# Side-chain substitutions in a nanobody against ribosomal protein bL21

The target is bacterial large ribosomal subunit protein bL21: MYAVIQDRGKQYVVKPGDRLRVDLLPAEAGSEVVFDRVLLTGGDAGIAVGRPVVDGVSVRAKVVAERKEAKIIVFKKKRRKRMRRKQGHRQRMTEVEVVSIG

The starting nanobody is: EVQLVESGGGTVQPGGSLRLSCEVSGTGLHFLLEGWDRQAPGKQRELVATIILGIYLDYADSVKGRFAISRDKDKNTVYLEMNNLKPEDTAVYYCDVVYKYIDTEDGEHSWGQGTQVTVSS

Backbone model:
Amino acid sequence: MYAVIQDRGKQYVVKPGDRLRVDLLPAEAGSEVVFDRVLLTGGDAGIAVGRPVVDGVSVRAKVVAERKEAKIIVFKKKRRKRMRRKQGHRQRMTEVEVVSIG
Amino acid sequence: EVQLVESGGGTVQPGGSLRLSCEVSGTGLHFLLEGWDRQAPGKQRELVATIILGIYLDYADSVKGRFAISRDKDKNTVYLEMNNLKPEDTAVYYCDVVYKYIDTEDGEHSWGQGTQVTVSS
Repeated sequence: MYAVIQDRGKQYVVKPGDRLRVDLLPAEAGSEVVFDRVLLTGGDAGIAVGRPVVDGVSVRAKVVAERKEAKIIVFKKKRRKRMRRKQGHRQRMTEVEVVSIG
Repeated sequence: EVQLVESGGGTVQPGGSLRLSCEVSGTGLHFLLEGWDRQAPGKQRELVATIILGIYLDYADSVKGRFAISRDKDKNTVYLEMNNLKPEDTAVYYCDVVYKYIDTEDGEHSWGQGTQVTVSS
């Protein structure tokens, strides 16, 4: 059984046991989070379609860790002035492990 | 509105191959799932292969390793490559899509008219 969820404007395919990275959540490792905007579910029992969400279905997950996106270094040639921003900035993400759909 | 046009069915010997095509037309749509079902006479319709969010592939256990689903984004066409066909694969195969209208976010599930695949000696 799998589900497509929508979380803060992004969509993810999830199955129990999957790990996924979502936008940062205010949650500690080991705590449970619930994704309640389920757009569809599928599997051996068939497909259920959300209008806009599938009623009575949610995805439970356990927070694993906070992660940072991989830093992409883009070389940009500037000849007149180097604008230096001290920004080792990487988007912060939350990794979760899917526990159940249902 | 979505229109689905299936093709590629036919009769083949056991061990043979076929490629099914489904041309999908429509504007203002966000596709969540594209794939293929099948229904044999006297049996329930079953999912065979799907592409979810354009990148996640899911197959029925009975076809794993023999069937491959793919999508051509330029032609809005979904393919099912069927190899090493067996008599139990005989069925009507339906193109299967789940999509949302970009404006309303309502979801809809649509199927084509089906294409017959027959595997017999």

The site combines strand residues of the target, including Tyr2, Val4, Gln11, Tyr12, Val13 and Leu40, with a loop carrying Ile47, Val49, Gly50 and Arg51. The nanobody's CDR2 lies on the N-terminal strands, CDR1 reaches Gln11, Leu40 and Ile47, and CDR3 runs along the loop. Numbering is sequential along each chain, not by an antibody scheme.

All structures and effects here are model predictions, plausible but untested by experiment. Each variant is built on and compared with the template, the best design up to that point.

## G107L

Gly107 in CDR3 hydrogen-bonds through its backbone to the target's Gly50 and Arg51. With leucine here, predicted affinity is essentially unchanged, and the template stays. The new side chain packs against target Leu39 and Val49, but the backbone bonds disappear, as does a salt bridge from binder Glu105 to target Arg37. Gains and losses may cancel.

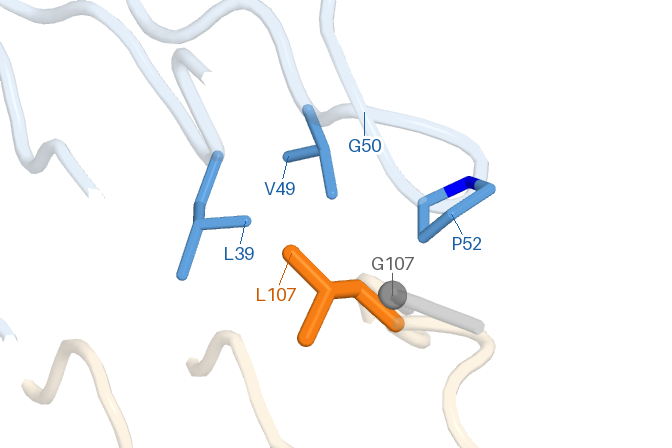
G107L beside Leu39, Val49, Gly50 and Pro52, with the old side chain in gray, the new in orange and target residues in blue. Here and below, any dashes link polar atoms that lie close in one sampled model; only those that persist from model to model count as bonds in the text.

## L33I and G107W

Leu33 in CDR1 rests on the target's Leu40 and Ile47, while Gly107 bonds to the loop. This variant is predicted to bind worse. The model cannot place it reliably, so the cause is uncertain, though tryptophan may be too bulky beside the loop.

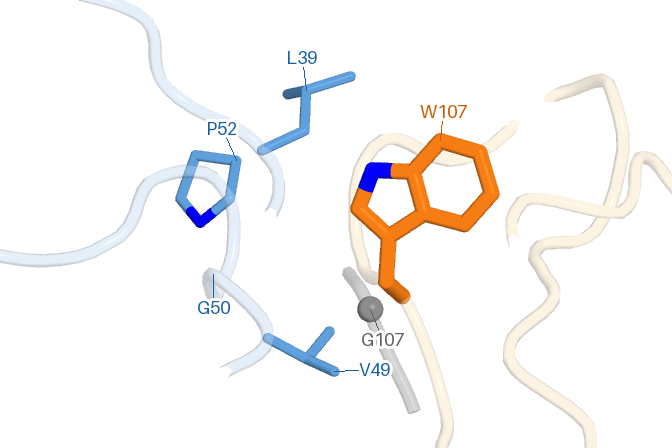
G107W with target Leu39, Val49, Gly50 and Pro52.

## H30Y and G107A

His30 in CDR1 hydrogen-bonds to target Gln11, and is replaced along with the loop-binding Gly107. The modelled interface deteriorates. No dependable pose emerges to show which substitution is responsible.

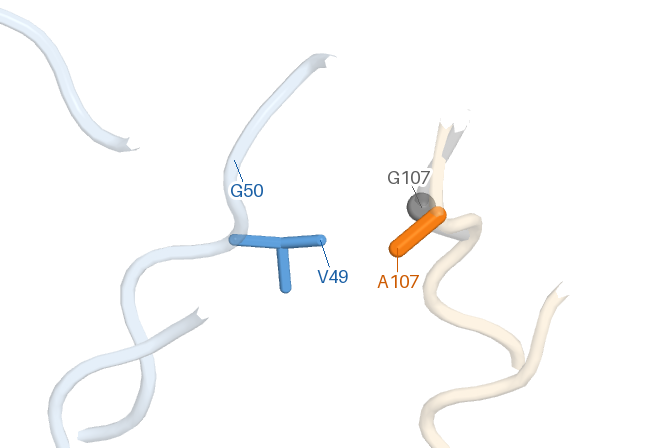
G107A with target Val49 and Gly50.

## L33K, T50S and L53F

Leu33 covers target Leu40 and Ile47. In CDR2, Thr50 grazes target Tyr2, and Leu53 nestles among Val4, Gln11, Tyr12 and Val13. Predicted affinity falls sharply, and the binding geometry is unresolved. Lysine would put a charge against hydrocarbon, and phenylalanine could crowd the strands.

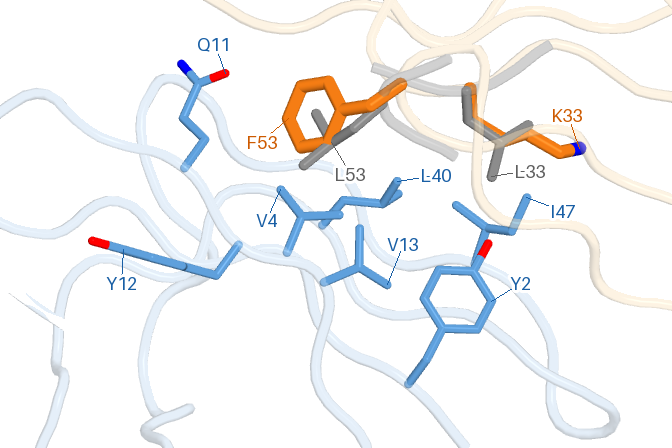
L53F and L33K with target Tyr2, Val4, Gln11, Tyr12, Val13, Leu40 and Ile47.

## L32I, I52M and E108A

The binder's Leu32 contacts target Leu40, its Ile52 lies on Tyr2 and Val13, and its Glu108 only brushes Val49 and Arg51. The combination is computed to be unfavorable. There is no trustworthy complex to inspect, but both hydrophobic swaps change side-chain shape, which may spoil the fit.

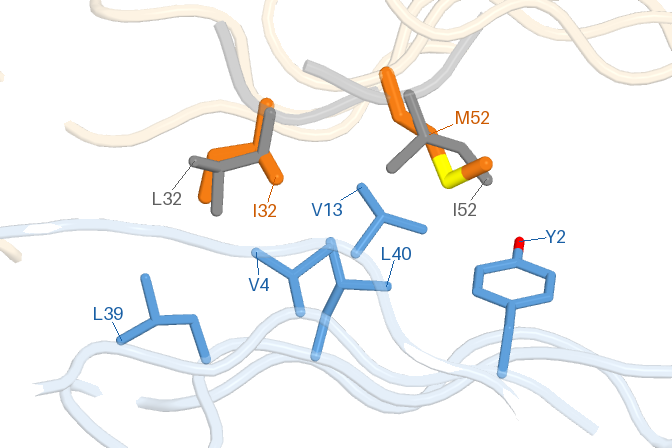
I52M and L32I with target Tyr2, Val4, Val13, Leu39 and Leu40.

## H30T

This substitution alone replaces the histidine bonded to target Gln11. The calculation is indifferent, and the template is kept. Thr30 finds no lasting partner, while binder Asp106 comes to rest against target Arg51. The histidine's hydrogen bond appears dispensable.

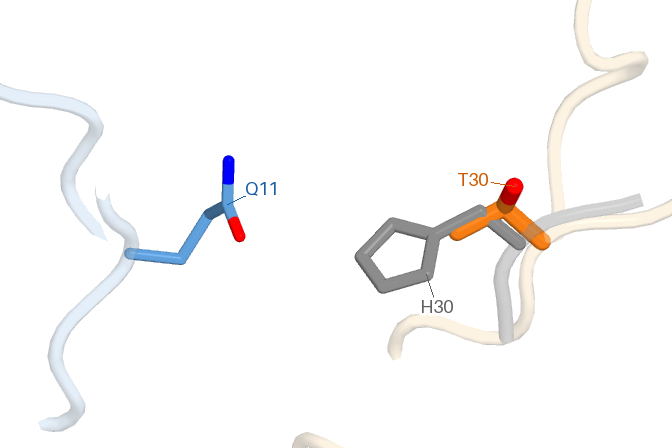
H30T with target Gln11.

## Y56I

Tyr56 in CDR2 lies against target Val13. Isoleucine in its place is disfavored by the calculation, and no convincing pose is found. As the only change, it points to the tyrosine itself: a broad ring probably covers this strand better than a short, branched chain.

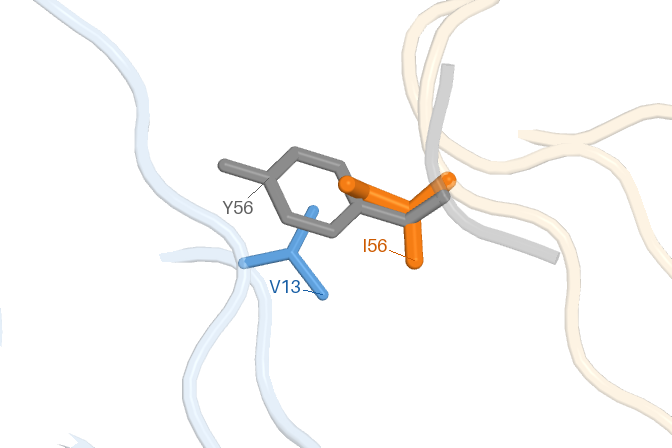
Y56I with target Val13.

## L32Y

Leu32 in CDR1 touches only Leu40 on the target. With tyrosine, the modelled interface improves, and this variant becomes the template. The ring keeps Leu40 and extends to Gln11 and Leu39, plausibly filling space that leucine leaves open. Elsewhere, binder Asp106 settles against target Arg51, and the Glu105 salt bridge to target Arg37 is lost.

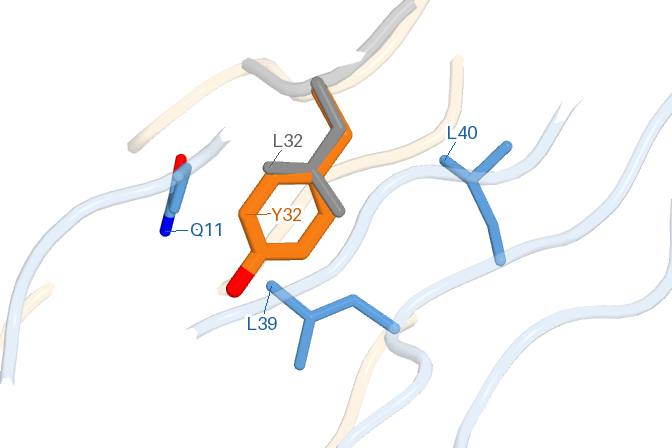
L32Y with target Gln11, Leu39 and Leu40.

## Y32F, L33V and I52A

The binder's Tyr32 spans target Gln11, Leu39 and Leu40, its Leu33 meets Leu40 and Ile47, and its Ile52 covers Tyr2 and Val13. The variant is predicted to bind much worse and cannot be positioned with confidence. Every substitution removes atoms, so together they may leave too little packing.

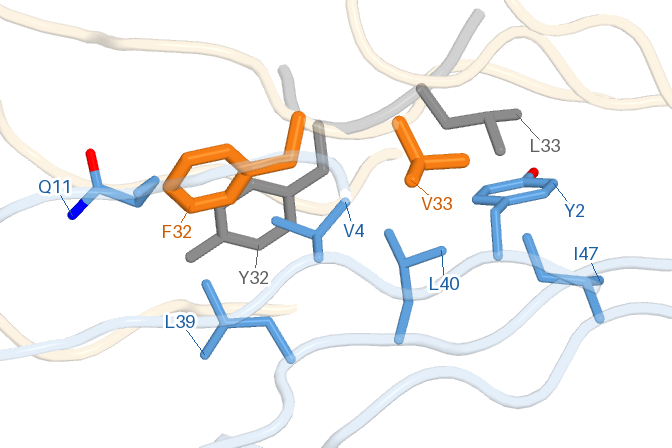
Y32F and L33V with target Tyr2, Val4, Gln11, Leu39, Leu40 and Ile47.

## L53I, E105R and D106S

Leu53 sits on the target's N-terminal strands. In CDR3, Glu105 skims target Pro52 and Asp106 leans on Arg51. These changes are strongly disfavored by the calculation, which yields no reliable pose. Branching nearer the backbone could misfit at position 53, and a more positive CDR3 may sit poorly near Arg51.

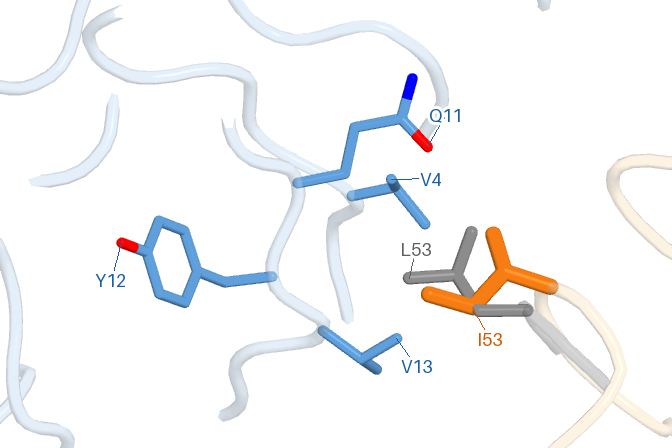
L53I with target Val4, Gln11, Tyr12 and Val13.

## G107L, E108I and H109R

In the current template, Gly107 pairs with the backbone of target Gly50, Glu108 forms a salt bridge with Arg51, and His109 packs on Ile47 and Val49. Predicted affinity rises, and all three substitutions are carried forward.

Leu107 now contacts target Leu39 and Leu40 while keeping the Gly50 bond. Ile108 has no steady partner, and Arg109 retains Ile47. Binder Tyr32 gains a hydrogen bond to target Gln11, while binder Val98 leaves Leu40. Adding packing without losing the backbone bond is a plausible explanation, but G107L alone was neutral on the starting design, so it cannot take sole credit.

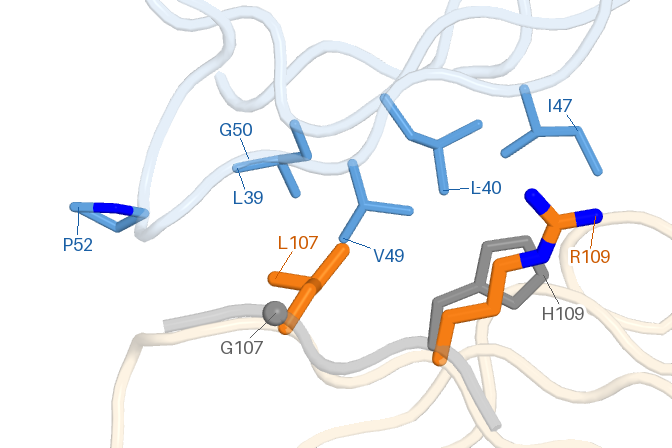
G107L and H109R with target Leu39, Leu40, Ile47, Val49, Gly50 and Pro52.

## Y32F, D96G and L107I

Tyr32 both packs on and bonds to target Gln11, Asp96 in CDR3 just reaches Ile47, and Leu107 holds Leu39, Leu40 and Gly50. The variant is predicted to bind worse.

Phe32 keeps the ring contacts but lacks the hydroxyl for the hydrogen bond, and Gly96 makes no lasting contact. Ile107 shifts to target Val49, giving up both leucines and the backbone bond. Binder Asp106 also leaves Arg51. These losses probably outweigh a new bond from binder Arg109 to the target's Ile47 backbone.

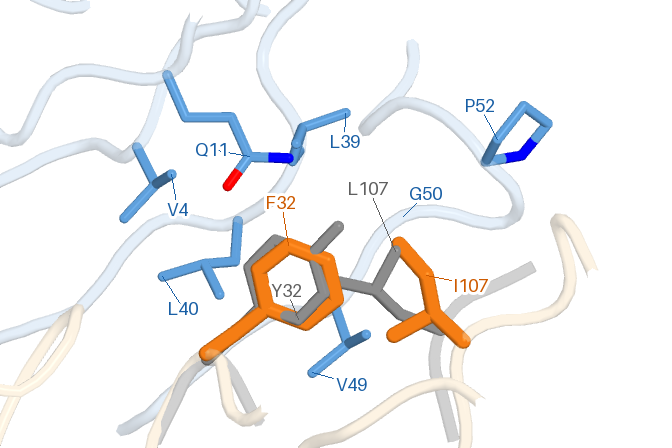
L107I and Y32F with target Gln11, Leu39, Leu40, Val49 and Gly50.

## I52F and I108N

Ile52 packs against target Tyr2 and Val13, whereas Ile108 has no stable contact. The modelled interface deteriorates severely, leaving no credible pose. An oversized ring at position 52 is the more obvious suspect, although the pair is not separated.

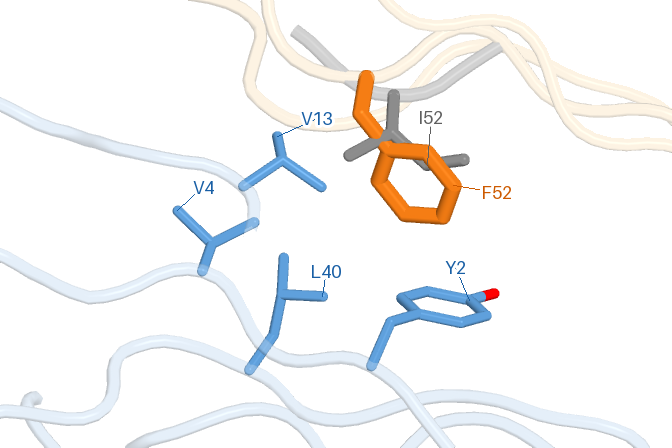
I52F with target Tyr2, Val4, Val13 and Leu40.

## L33V, L53I and L107H

The binder's Leu33 touches target Leu40 and Ile47, its Leu53 touches Val4, Gln11 and Val13, and its Leu107 lies on Leu39 and Leu40. Predicted affinity falls steeply.

Val33 loses Ile47, Ile53 loses Gln11, and binder Asp58 leaves Tyr2. His107 gives up Leu40 but keeps Leu39 and the Gly50 pairing, adding packing and hydrogen bonds at Gly50 and Pro52. Binder Arg109 bonds to the Ile47 backbone. The extra polar contacts apparently cannot repay packing lost across the site.

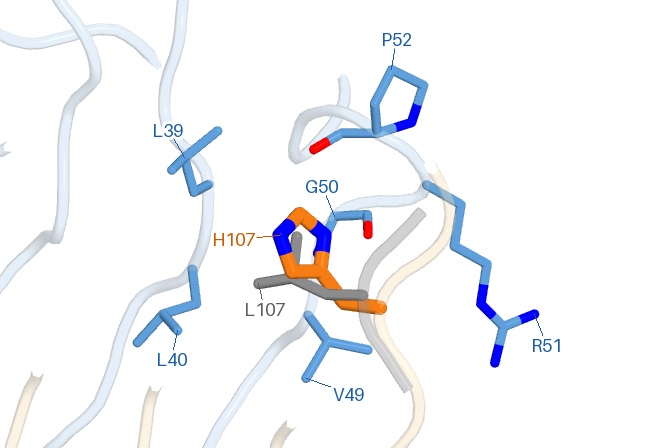
L107H with target Leu39, Leu40, Gly50, Arg51 and Pro52.

## I102E

Ile102 in CDR3 has no persistent contact with the target. Glutamate leaves the modelled interface about as good as before, and the template stands. Glu102 also stays clear, though binder Glu105 now meets target Pro52. A charge is presumably tolerated because it lies outside the interface.

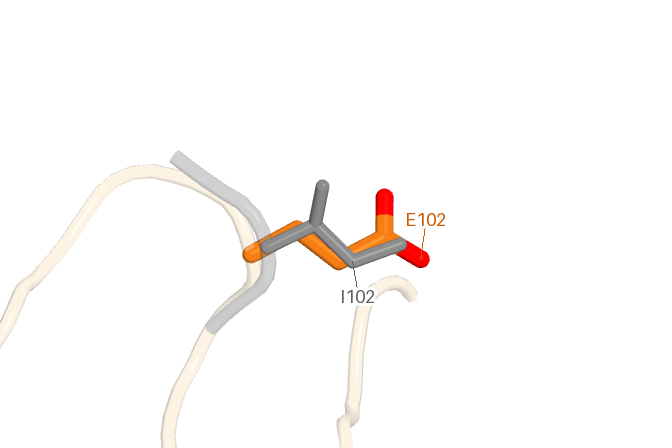
I102E, with no target residue near enough to be drawn.

## F31I and I52V

Phe31 in CDR1 makes no steady target contact, and Ile52 rests on Tyr2 and Val13. The pair is computed to be favorable and is retained.

Ile31 remains unengaged, and Val52 keeps both partners. Binder Ile55 gains target Val13, Tyr56 gains Tyr2, and Val98 regains Leu40. Meanwhile, binder Tyr32 loses its Gln11 hydrogen bond and Leu33 leaves Leu40. The smaller valine may let CDR2 settle closer, though an indirect effect of F31I is also possible.

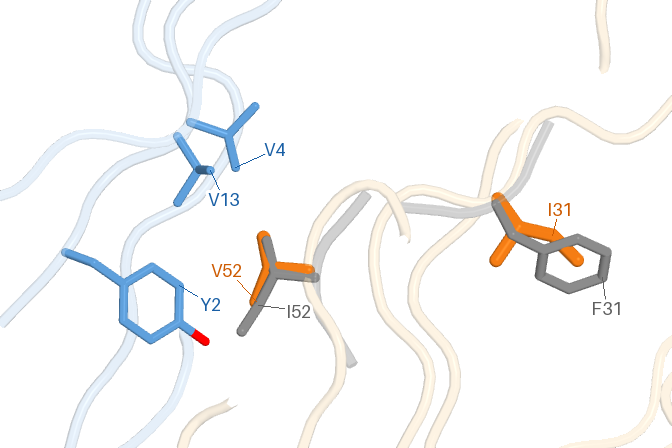
I52V and F31I with target Tyr2, Val4 and Val13.

## The resulting design

This last variant is the best overall: EVQLVESGGGTVQPGGSLRLSCEVSGTGLHIYLEGWDRQAPGKQRELVATIVLGIYLDYADSVKGRFAISRDKDKNTVYLEMNNLKPEDTAVYYCDVVYKYIDTEDLIRSWGQGTQVTVSS

It carries F31I, L32Y, I52V, G107L, E108I and H109R. It is predicted to bind far better than the starting nanobody, with a confidently modelled interface.

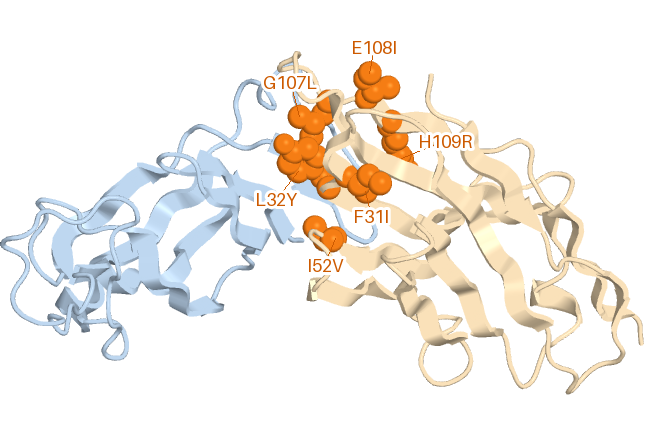
The final complex, with the target in pale blue, the binder in pale orange and side chains that differ from the start as orange spheres.

## What the target asks of a binder

The predictions favor closely fitted, mostly hydrophobic packing. On the target's N-terminal strands, they favor a compact branched residue at binder position 52 against Tyr2 and Val13, with Leu53 over Val4, Gln11, Tyr12 and Val13. Binder Ile55 and Asp58 add support, and an aromatic Tyr56 spans target Tyr2, Val13 and Lys15.

Target Leu39 and Leu40 are best served by tyrosine at binder position 32, which ends up on Leu39, and leucine at 107, which covers both and keeps its backbone bond to Gly50. Binder Val98 meets Leu40 and Val49. Target Ile47 is enclosed by the binder's Leu33, framework Leu47 and Arg109, while binder Asp106 rests on Arg51.

The calculations argue against isoleucine at binder position 56. Less certainly, since these changes came in combinations, they discourage replacing Leu33 or Leu53, putting alanine, methionine or phenylalanine at 52, and trading Leu107 for isoleucine or histidine. Positions 30 and 102 tolerate the substitutions tried. Salt bridges and side-chain hydrogen bonds appear more expendable than packing, since the favored variants each give one up.